Biochemist: The target is a Pseudomonas acyl-CoA thioester hydrolase, and the binder is a 64-residue minibinder.

Target sequence: MPRHDPIHLLQSSYAFVASVATRYGDLDPQAHINNVAVASIYEEGRSQFLHWLVENAEQTLEPPNRMIAQVTINYISQLYYPSMLTVAASILQIGRSSYRIGQAIFQDGQCCGLCETVVVHSDRQRNMEISASWRKTLLKAAMQH

Starting binder: GEYTVTVPMPYDDDGNTVRLTVTLPDIDDAEEAIAVAKELAKLQFGGIADAEIDDDSITVEKVS

Structure prediction before any mutation:
């Protein structure tokens, strides 16, 4: 079996893309984008994706009390400067009170890494069910086959 | 080598945790992989989880 699901390695599988430029100051001594900067690139793409989701929601109010419970990062190959990266995002799974965001970084048409983030709706004491309106919005951004 | 490291961080007094998992290529040994993963976990969760990571809770696996 392949180490990574082949669908996750294809930009066309993702509902949303952001463009993020690499920065000279993020280079490590070997002239690669350092691991912390790579994580920040995913965060930028995820923030743009979530903003885009809010703009496509039937309700304009974002639910309070959401948290990130899990982040998984797979570093596959190095990122370079200068480069204009494509940071793709989709919804992989929707649970009762949580959803999973899948992301990939593409450099020159090659997938250089994967990230998954679990977001939980919570009121600080218990998990809160995702509203029907938000569920419809999330479904529109689901990964495509 | 290549290592997968999981860093759980306590979230509340009820035993709930948040966690970061990373797979890092081109790392000399497991101790270096753990150090990198701990830095990334603090970046991701340092604002909402307890500040101190329990080193005994960290798992590391050499991928090959």
């Amino acid at each position: 079996m392949p180490r990574h699901d082949p669908i996750h390695l294809l930009q066309s599988s993702y509902a949303f893309v952001a463009s993020v430029a690499t920065r000279y100051g993020d280079l490590d001594p070997q002239a690669h984008i350092n691991n912390v900067a790579v994580a920040s690139i995913y965060e930028e793409g995820r923030s743009q994706f979530l903003h885009w989701l809010v703009e496509n929601a039937e309700q304009t109010l974002e639910p309070p009390n959401r948290m990130i419970a899990q982040v998984t990062i797979n570093y596959i190959s190095q990122l370079y400067y200068p480069s204009m990266l494509t940071v793709a995002a989709s919804i992989l799974q929707i649970g009762r009170s949580s959803y999973r965001i899948g992301q990939a970084i593409f450099q020159d048409g090659q997938c250089c890494g994967l990230c998954e983030t679990v977001v939980v709706h919570s009121d600080r004491q218990r998990n809160m069910e995702i509203s029907a309106s938000w569920r419809k919005t999330l479904l529109k951004a689901a990964m495509q086959h | 080598g290549e290592y997968t490291v999981t860093v759980p961080m306590p979230y509340d007094d009820d035993g709930n945790t948040v966690r970061l998992t990373v797979t890092l290529p081109d790392i000399d040994d497991a101790e270096e992989a753990i150090a990198v993963a701990k830095e990334l976990a603090k970046l991701q969760f340092g604002g909402i989880a307890d500040a101190e990571i329990d080193d005994d809770s960290i798992t590391v696996e050499k991928v090959s």

Where do they meet?

Structural biologist: The binder's second strand pairs with the target strand running from Met67 to Tyr75, while its first helix reaches a target helix around Val36. Every structure and binding effect we discuss is computed, not measured.

Biochemist: Each variant is compared with the parent sequence, the best design so far. What does Val18Ile do in the second strand?

Structural biologist: It is predicted to impair binding severely. Isoleucine keeps valine's contact with target Ala69 and adds Met67, while binder Glu39 loses touch with target Val36. The extra bulk may shift the binder's seating.

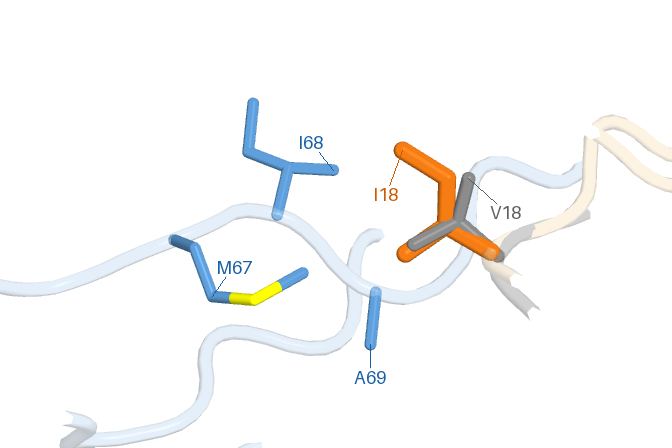
Val18Ile near target Met67, Ile68 and Ala69, with the old side chain gray, the new one orange and target residues blue. Only one of the repeated predictions is pictured each time, with dashes for its possible hydrogen bonds; a bond that most other predictions lack is treated as absent in the text.

Biochemist: And Arg19Leu, next door?

Structural biologist: That ranks worse. The backbone hydrogen bonds to target Ala69 and Val71 survive, but the packing against Gln70 goes. A long, polar side chain probably suits that glutamine better.

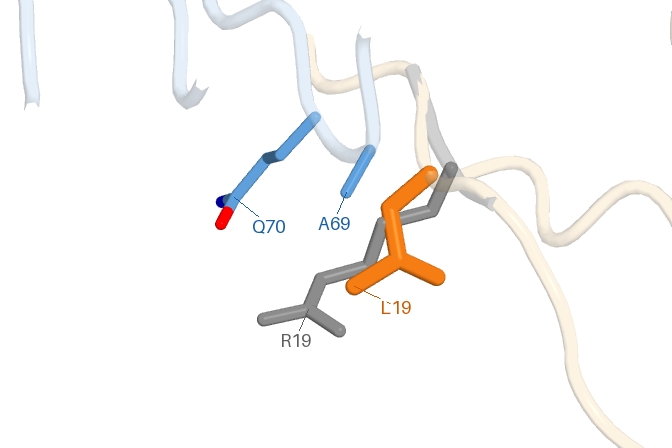
Arg19Leu beside target Ala69 and Gln70.

Biochemist: What about Val18Ala?

Structural biologist: It is expected to hurt. Alanine still touches target Ala69 but offers less nonpolar surface. Alongside the isoleucine result, this suggests valine is about the size that fits.

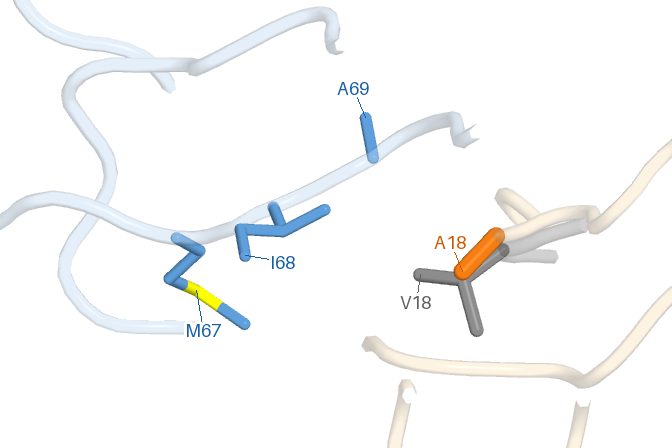
Val18Ala with target Met67, Ile68 and Ala69.

Biochemist: How does Glu39Asp fare in the binder's first helix?

Structural biologist: It is predicted to be tolerated, without gain, so the parent stays. The shorter acid no longer rests against target Val36, a contact that apparently matters little by itself.

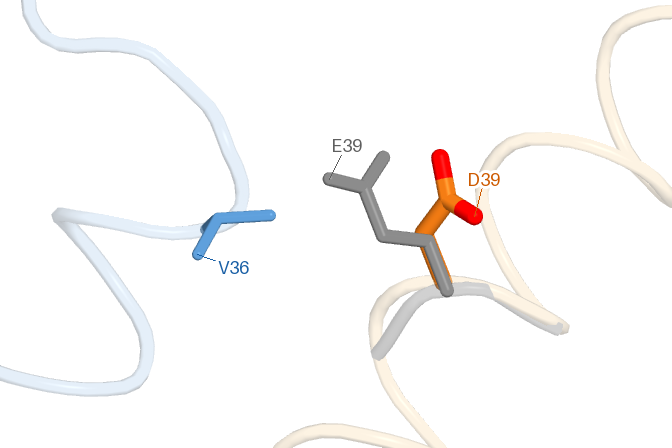
Glu39Asp near target Val36.

Biochemist: And the same shortening in the first strand, Glu2Asp?

Structural biologist: Here it is predicted to diminish binding. Glutamate forms a salt bridge with target Arg3, whereas aspartate holds no lasting contact. The charge is unchanged, so reach is the likely issue.

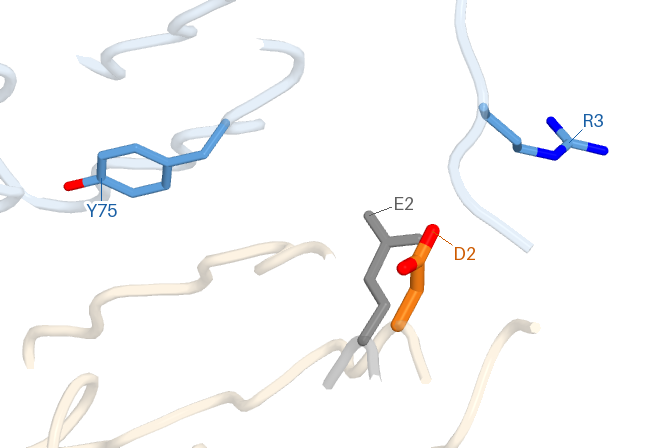
Glu2Asp with target Arg3 and Tyr75.

Biochemist: Back in the second strand, what happens with Thr23Val?

Structural biologist: The variant ranks far worse. Valine keeps the backbone bonds to target Ile73 and Tyr75 and still lies against Asn74, but lacks the hydroxyl to hydrogen-bond with it. That plausibly explains the drop, though the helix contacts also change: binder Leu40 gains target Asn35, and binder Glu39 loses target Val36.

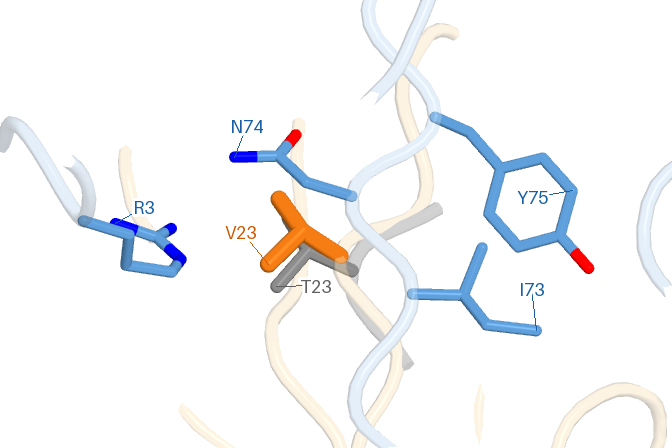
Thr23Val among target Arg3, Ile73, Asn74 and Tyr75.

Biochemist: What of Gln44Thr, in the helix?

Structural biologist: It ranks about the same and is not kept. Either side chain touches target Val71, and a new contact between binder Val22 and target Ile73 brings no evident benefit.

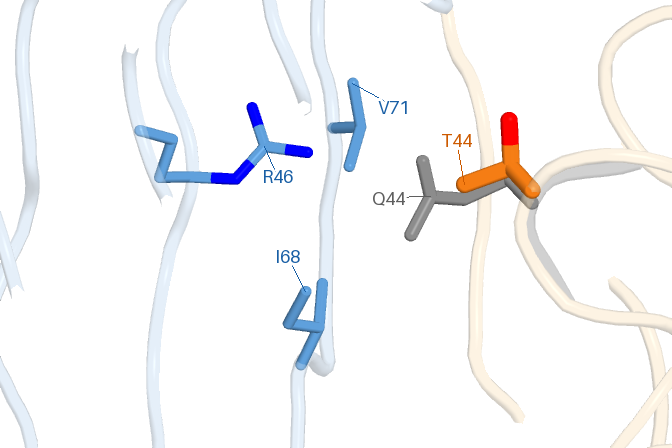
Gln44Thr with target Arg46, Ile68 and Val71.

Biochemist: And Thr23Trp?

Structural biologist: That substitution is predicted to be very damaging. The binder can no longer be placed reliably, so I cannot describe new contacts. Tryptophan removes the hydroxyl that serves target Asn74, and its rings may crowd the paired strands.

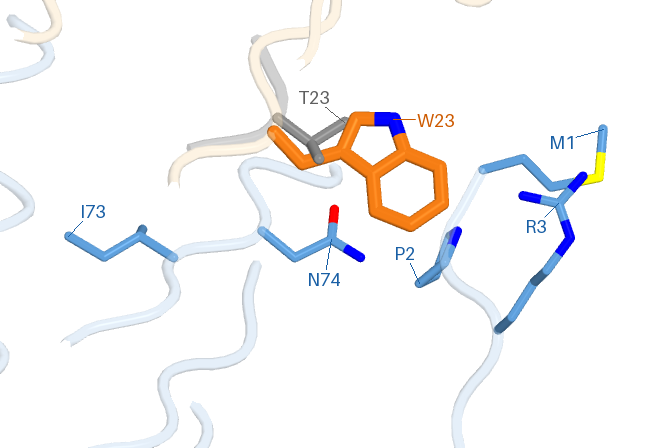
Thr23Trp near target Met1, Pro2, Arg3, Ile73 and Asn74.

Biochemist: One residue along, what does Leu24Glu do?

Structural biologist: It is expected to hurt badly. Leucine lies against target Tyr75, while with glutamate the docking becomes uncertain. Burying a charge against that aromatic ring is probably costly.

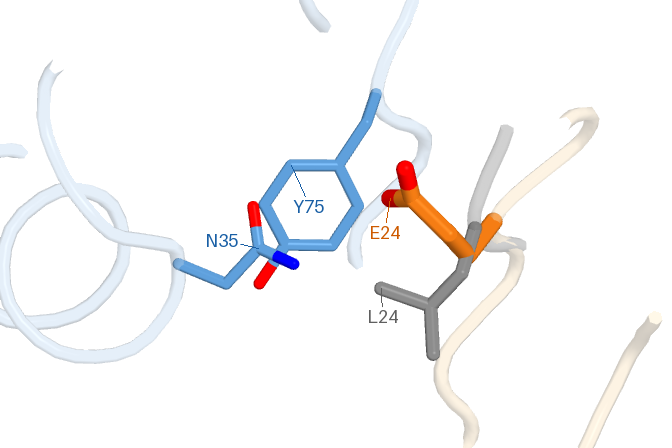
Leu24Glu with target Asn35 and Tyr75.

Biochemist: How about Gly46Arg, in the loop after the helix?

Structural biologist: It is predicted to improve binding and joins the parent sequence. Neither glycine nor arginine contacts the target consistently here, but binder Ile48 now meets target Met67. Replacing a flexible glycine may settle the loop.

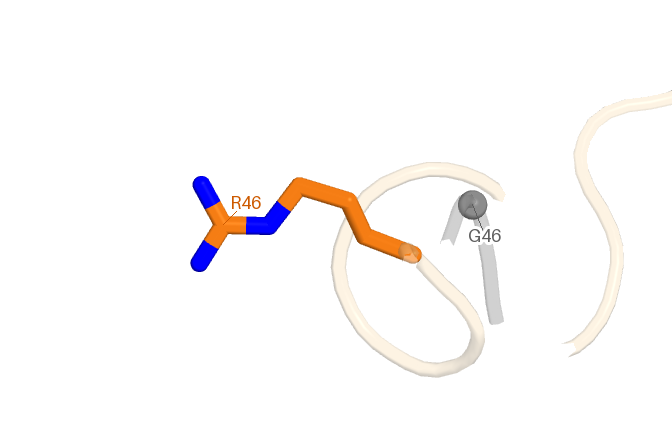
Gly46Arg, with no target residue close enough to draw.

Biochemist: On that parent, what comes of Leu20Val in the second strand?

Structural biologist: It ranks far worse. Leucine rests on target Val71, and the valine variant has no dependable docking. The shorter side chain may leave a gap at the interface or within the binder.

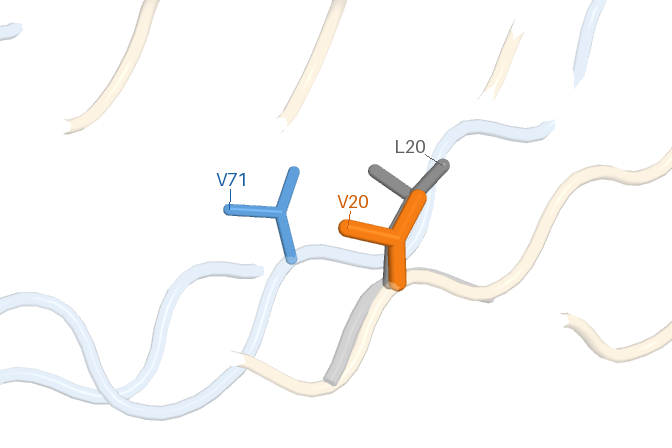
Leu20Val beside target Val71.

Biochemist: And Ile48Asn, in the loop?

Structural biologist: It is predicted to impair binding. Isoleucine touches target Met67 and makes a backbone hydrogen bond to Arg124, and asparagine keeps neither. A polar amide is presumably a poorer partner for methionine.

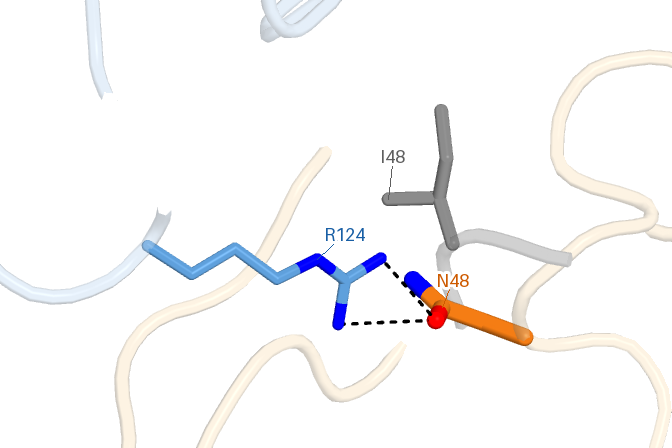
Ile48Asn near target Arg124, with the old binder laid onto the new pose.

Biochemist: What does Leu40Phe do in the helix?

Structural biologist: It is predicted to diminish binding sharply. Leucine sits against target Val36 and Tyr75, but with phenylalanine no trustworthy complex emerges. Although still hydrophobic, the rigid ring may not fit that space.

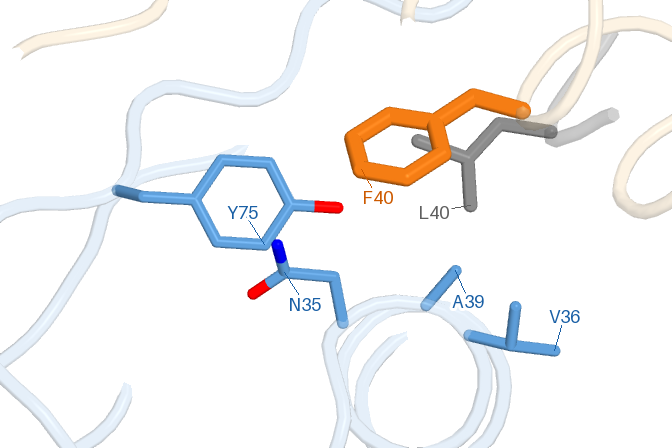
Leu40Phe among target Asn35, Val36, Ala39 and Tyr75.

Biochemist: A helical turn later, what about Leu43His?

Structural biologist: This is expected to help, and it is carried forward. Leucine only grazes target Val36 and Ser40, whereas histidine packs against the valine and hydrogen-bonds to the serine. Its polar ring seems suited to this mixed patch.

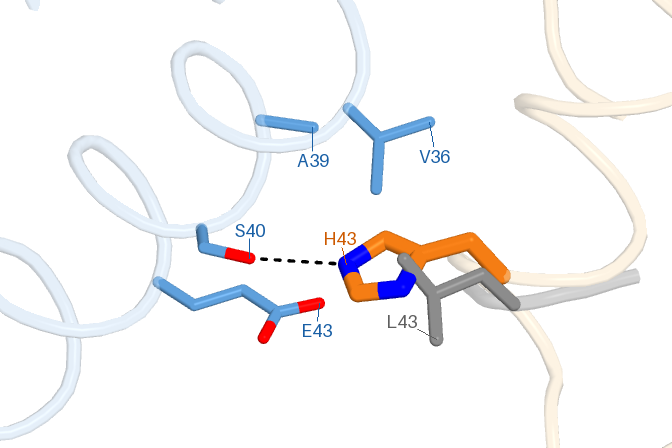
Leu43His with target Val36, Ala39, Ser40 and Glu43.

Biochemist: How does the loop substitution Asp50Asn fare?

Structural biologist: It ranks better and becomes the parent sequence. Neither residue has a persistent target contact, and binder Arg19 loses its packing on target Gln70. A negative charge is removed, but the contacts do not explain the gain.

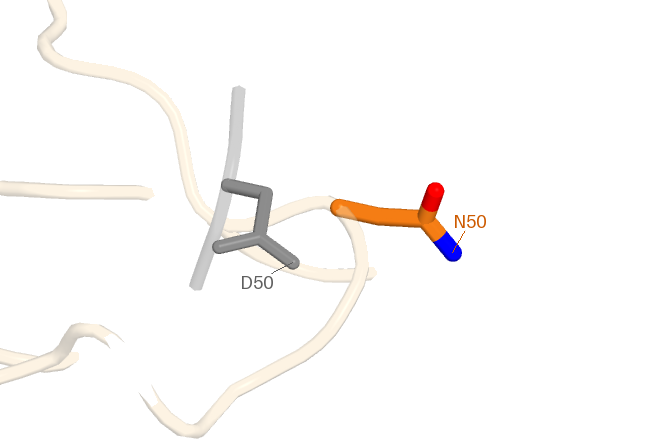
Asp50Asn, with the old binder laid onto the new pose and no target residue near enough to draw.

Biochemist: And Leu40Arg?

Structural biologist: It is predicted to be highly damaging. In this parent, leucine touches target Asn35, Val36 and Tyr75, while arginine leaves the binder's placement unresolved. Since phenylalanine also fares poorly, the site probably needs leucine's size as well as its nonpolar character.

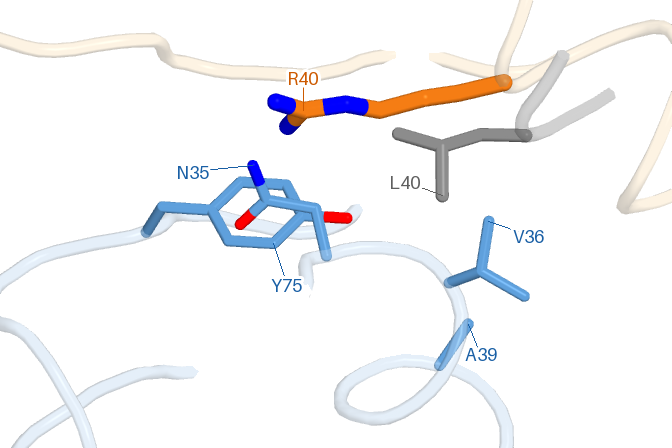
Leu40Arg among target Asn35, Val36, Ala39 and Tyr75.

Biochemist: What does Ala49Pro do in the loop?

Structural biologist: It is predicted to be neutral, so alanine stays. Neither residue engages the target steadily, and the loop seems to accept proline's restricted backbone.

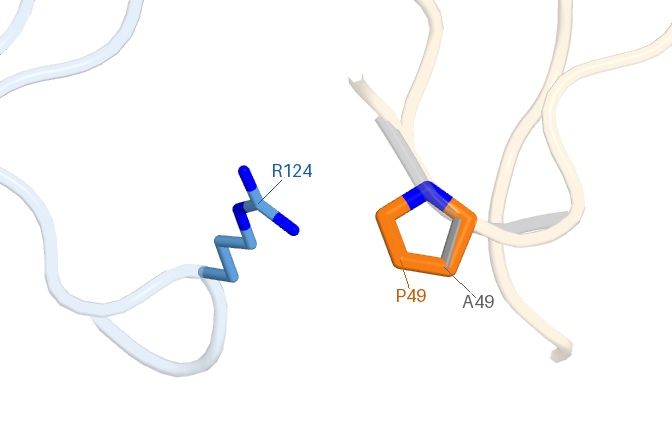
Ala49Pro near target Arg124.

Biochemist: Which design comes out best overall?

Structural biologist: The one carrying Gly46Arg, Leu43His and Asp50Asn: GEYTVTVPMPYDDDGNTVRLTVTLPDIDDAEEAIAVAKELAKHQFRGIANAEIDDDSITVEKVS

It ranks far better than the start, with a confidently predicted interface. In this model, binder Arg46 forms a salt bridge with target Glu43, which is absent when the arginine first enters, and binder Ile48 no longer holds a steady contact.

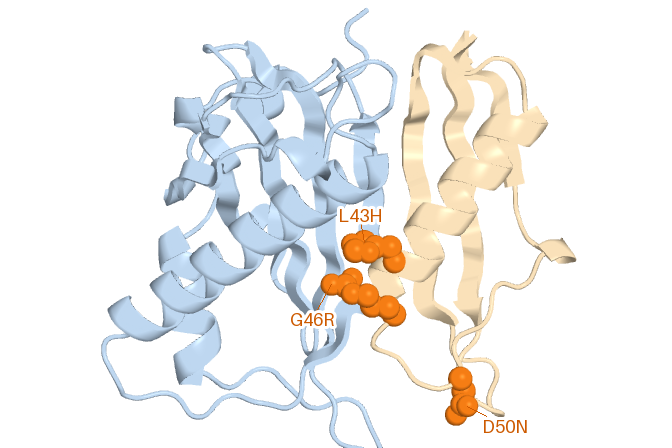
The final complex, with the target pale blue, the binder pale orange and side chains that differ from the start as orange spheres.

Biochemist: So what does this target want from a binder?

Structural biologist: The predictions favor a strand whose Arg19, Thr21 and Thr23 pair through their backbones with target Ala69, Val71, Ile73 and Tyr75. Around it they favor closely fitted aliphatic side chains: binder Val18 on target Ala69, Leu20 on target Val71, Leu24 on target Tyr75, and Leu40 against target Val36 and Tyr75.

The preferred polar groups can reach a partner: binder Glu2 for target Arg3, the Thr23 hydroxyl for target Asn74, and His43 for target Ser40. The binder's loop does best with Arg46, Ile48 and Asn50, for less certain reasons, while positions 39, 44 and 49 tolerate the substitutions tried.

The predictions argue against resizing binder residues 18, 20 or 40, putting charge at 24 or 40, shortening Glu2, or trading Arg19 or Thr23 for a nonpolar side chain.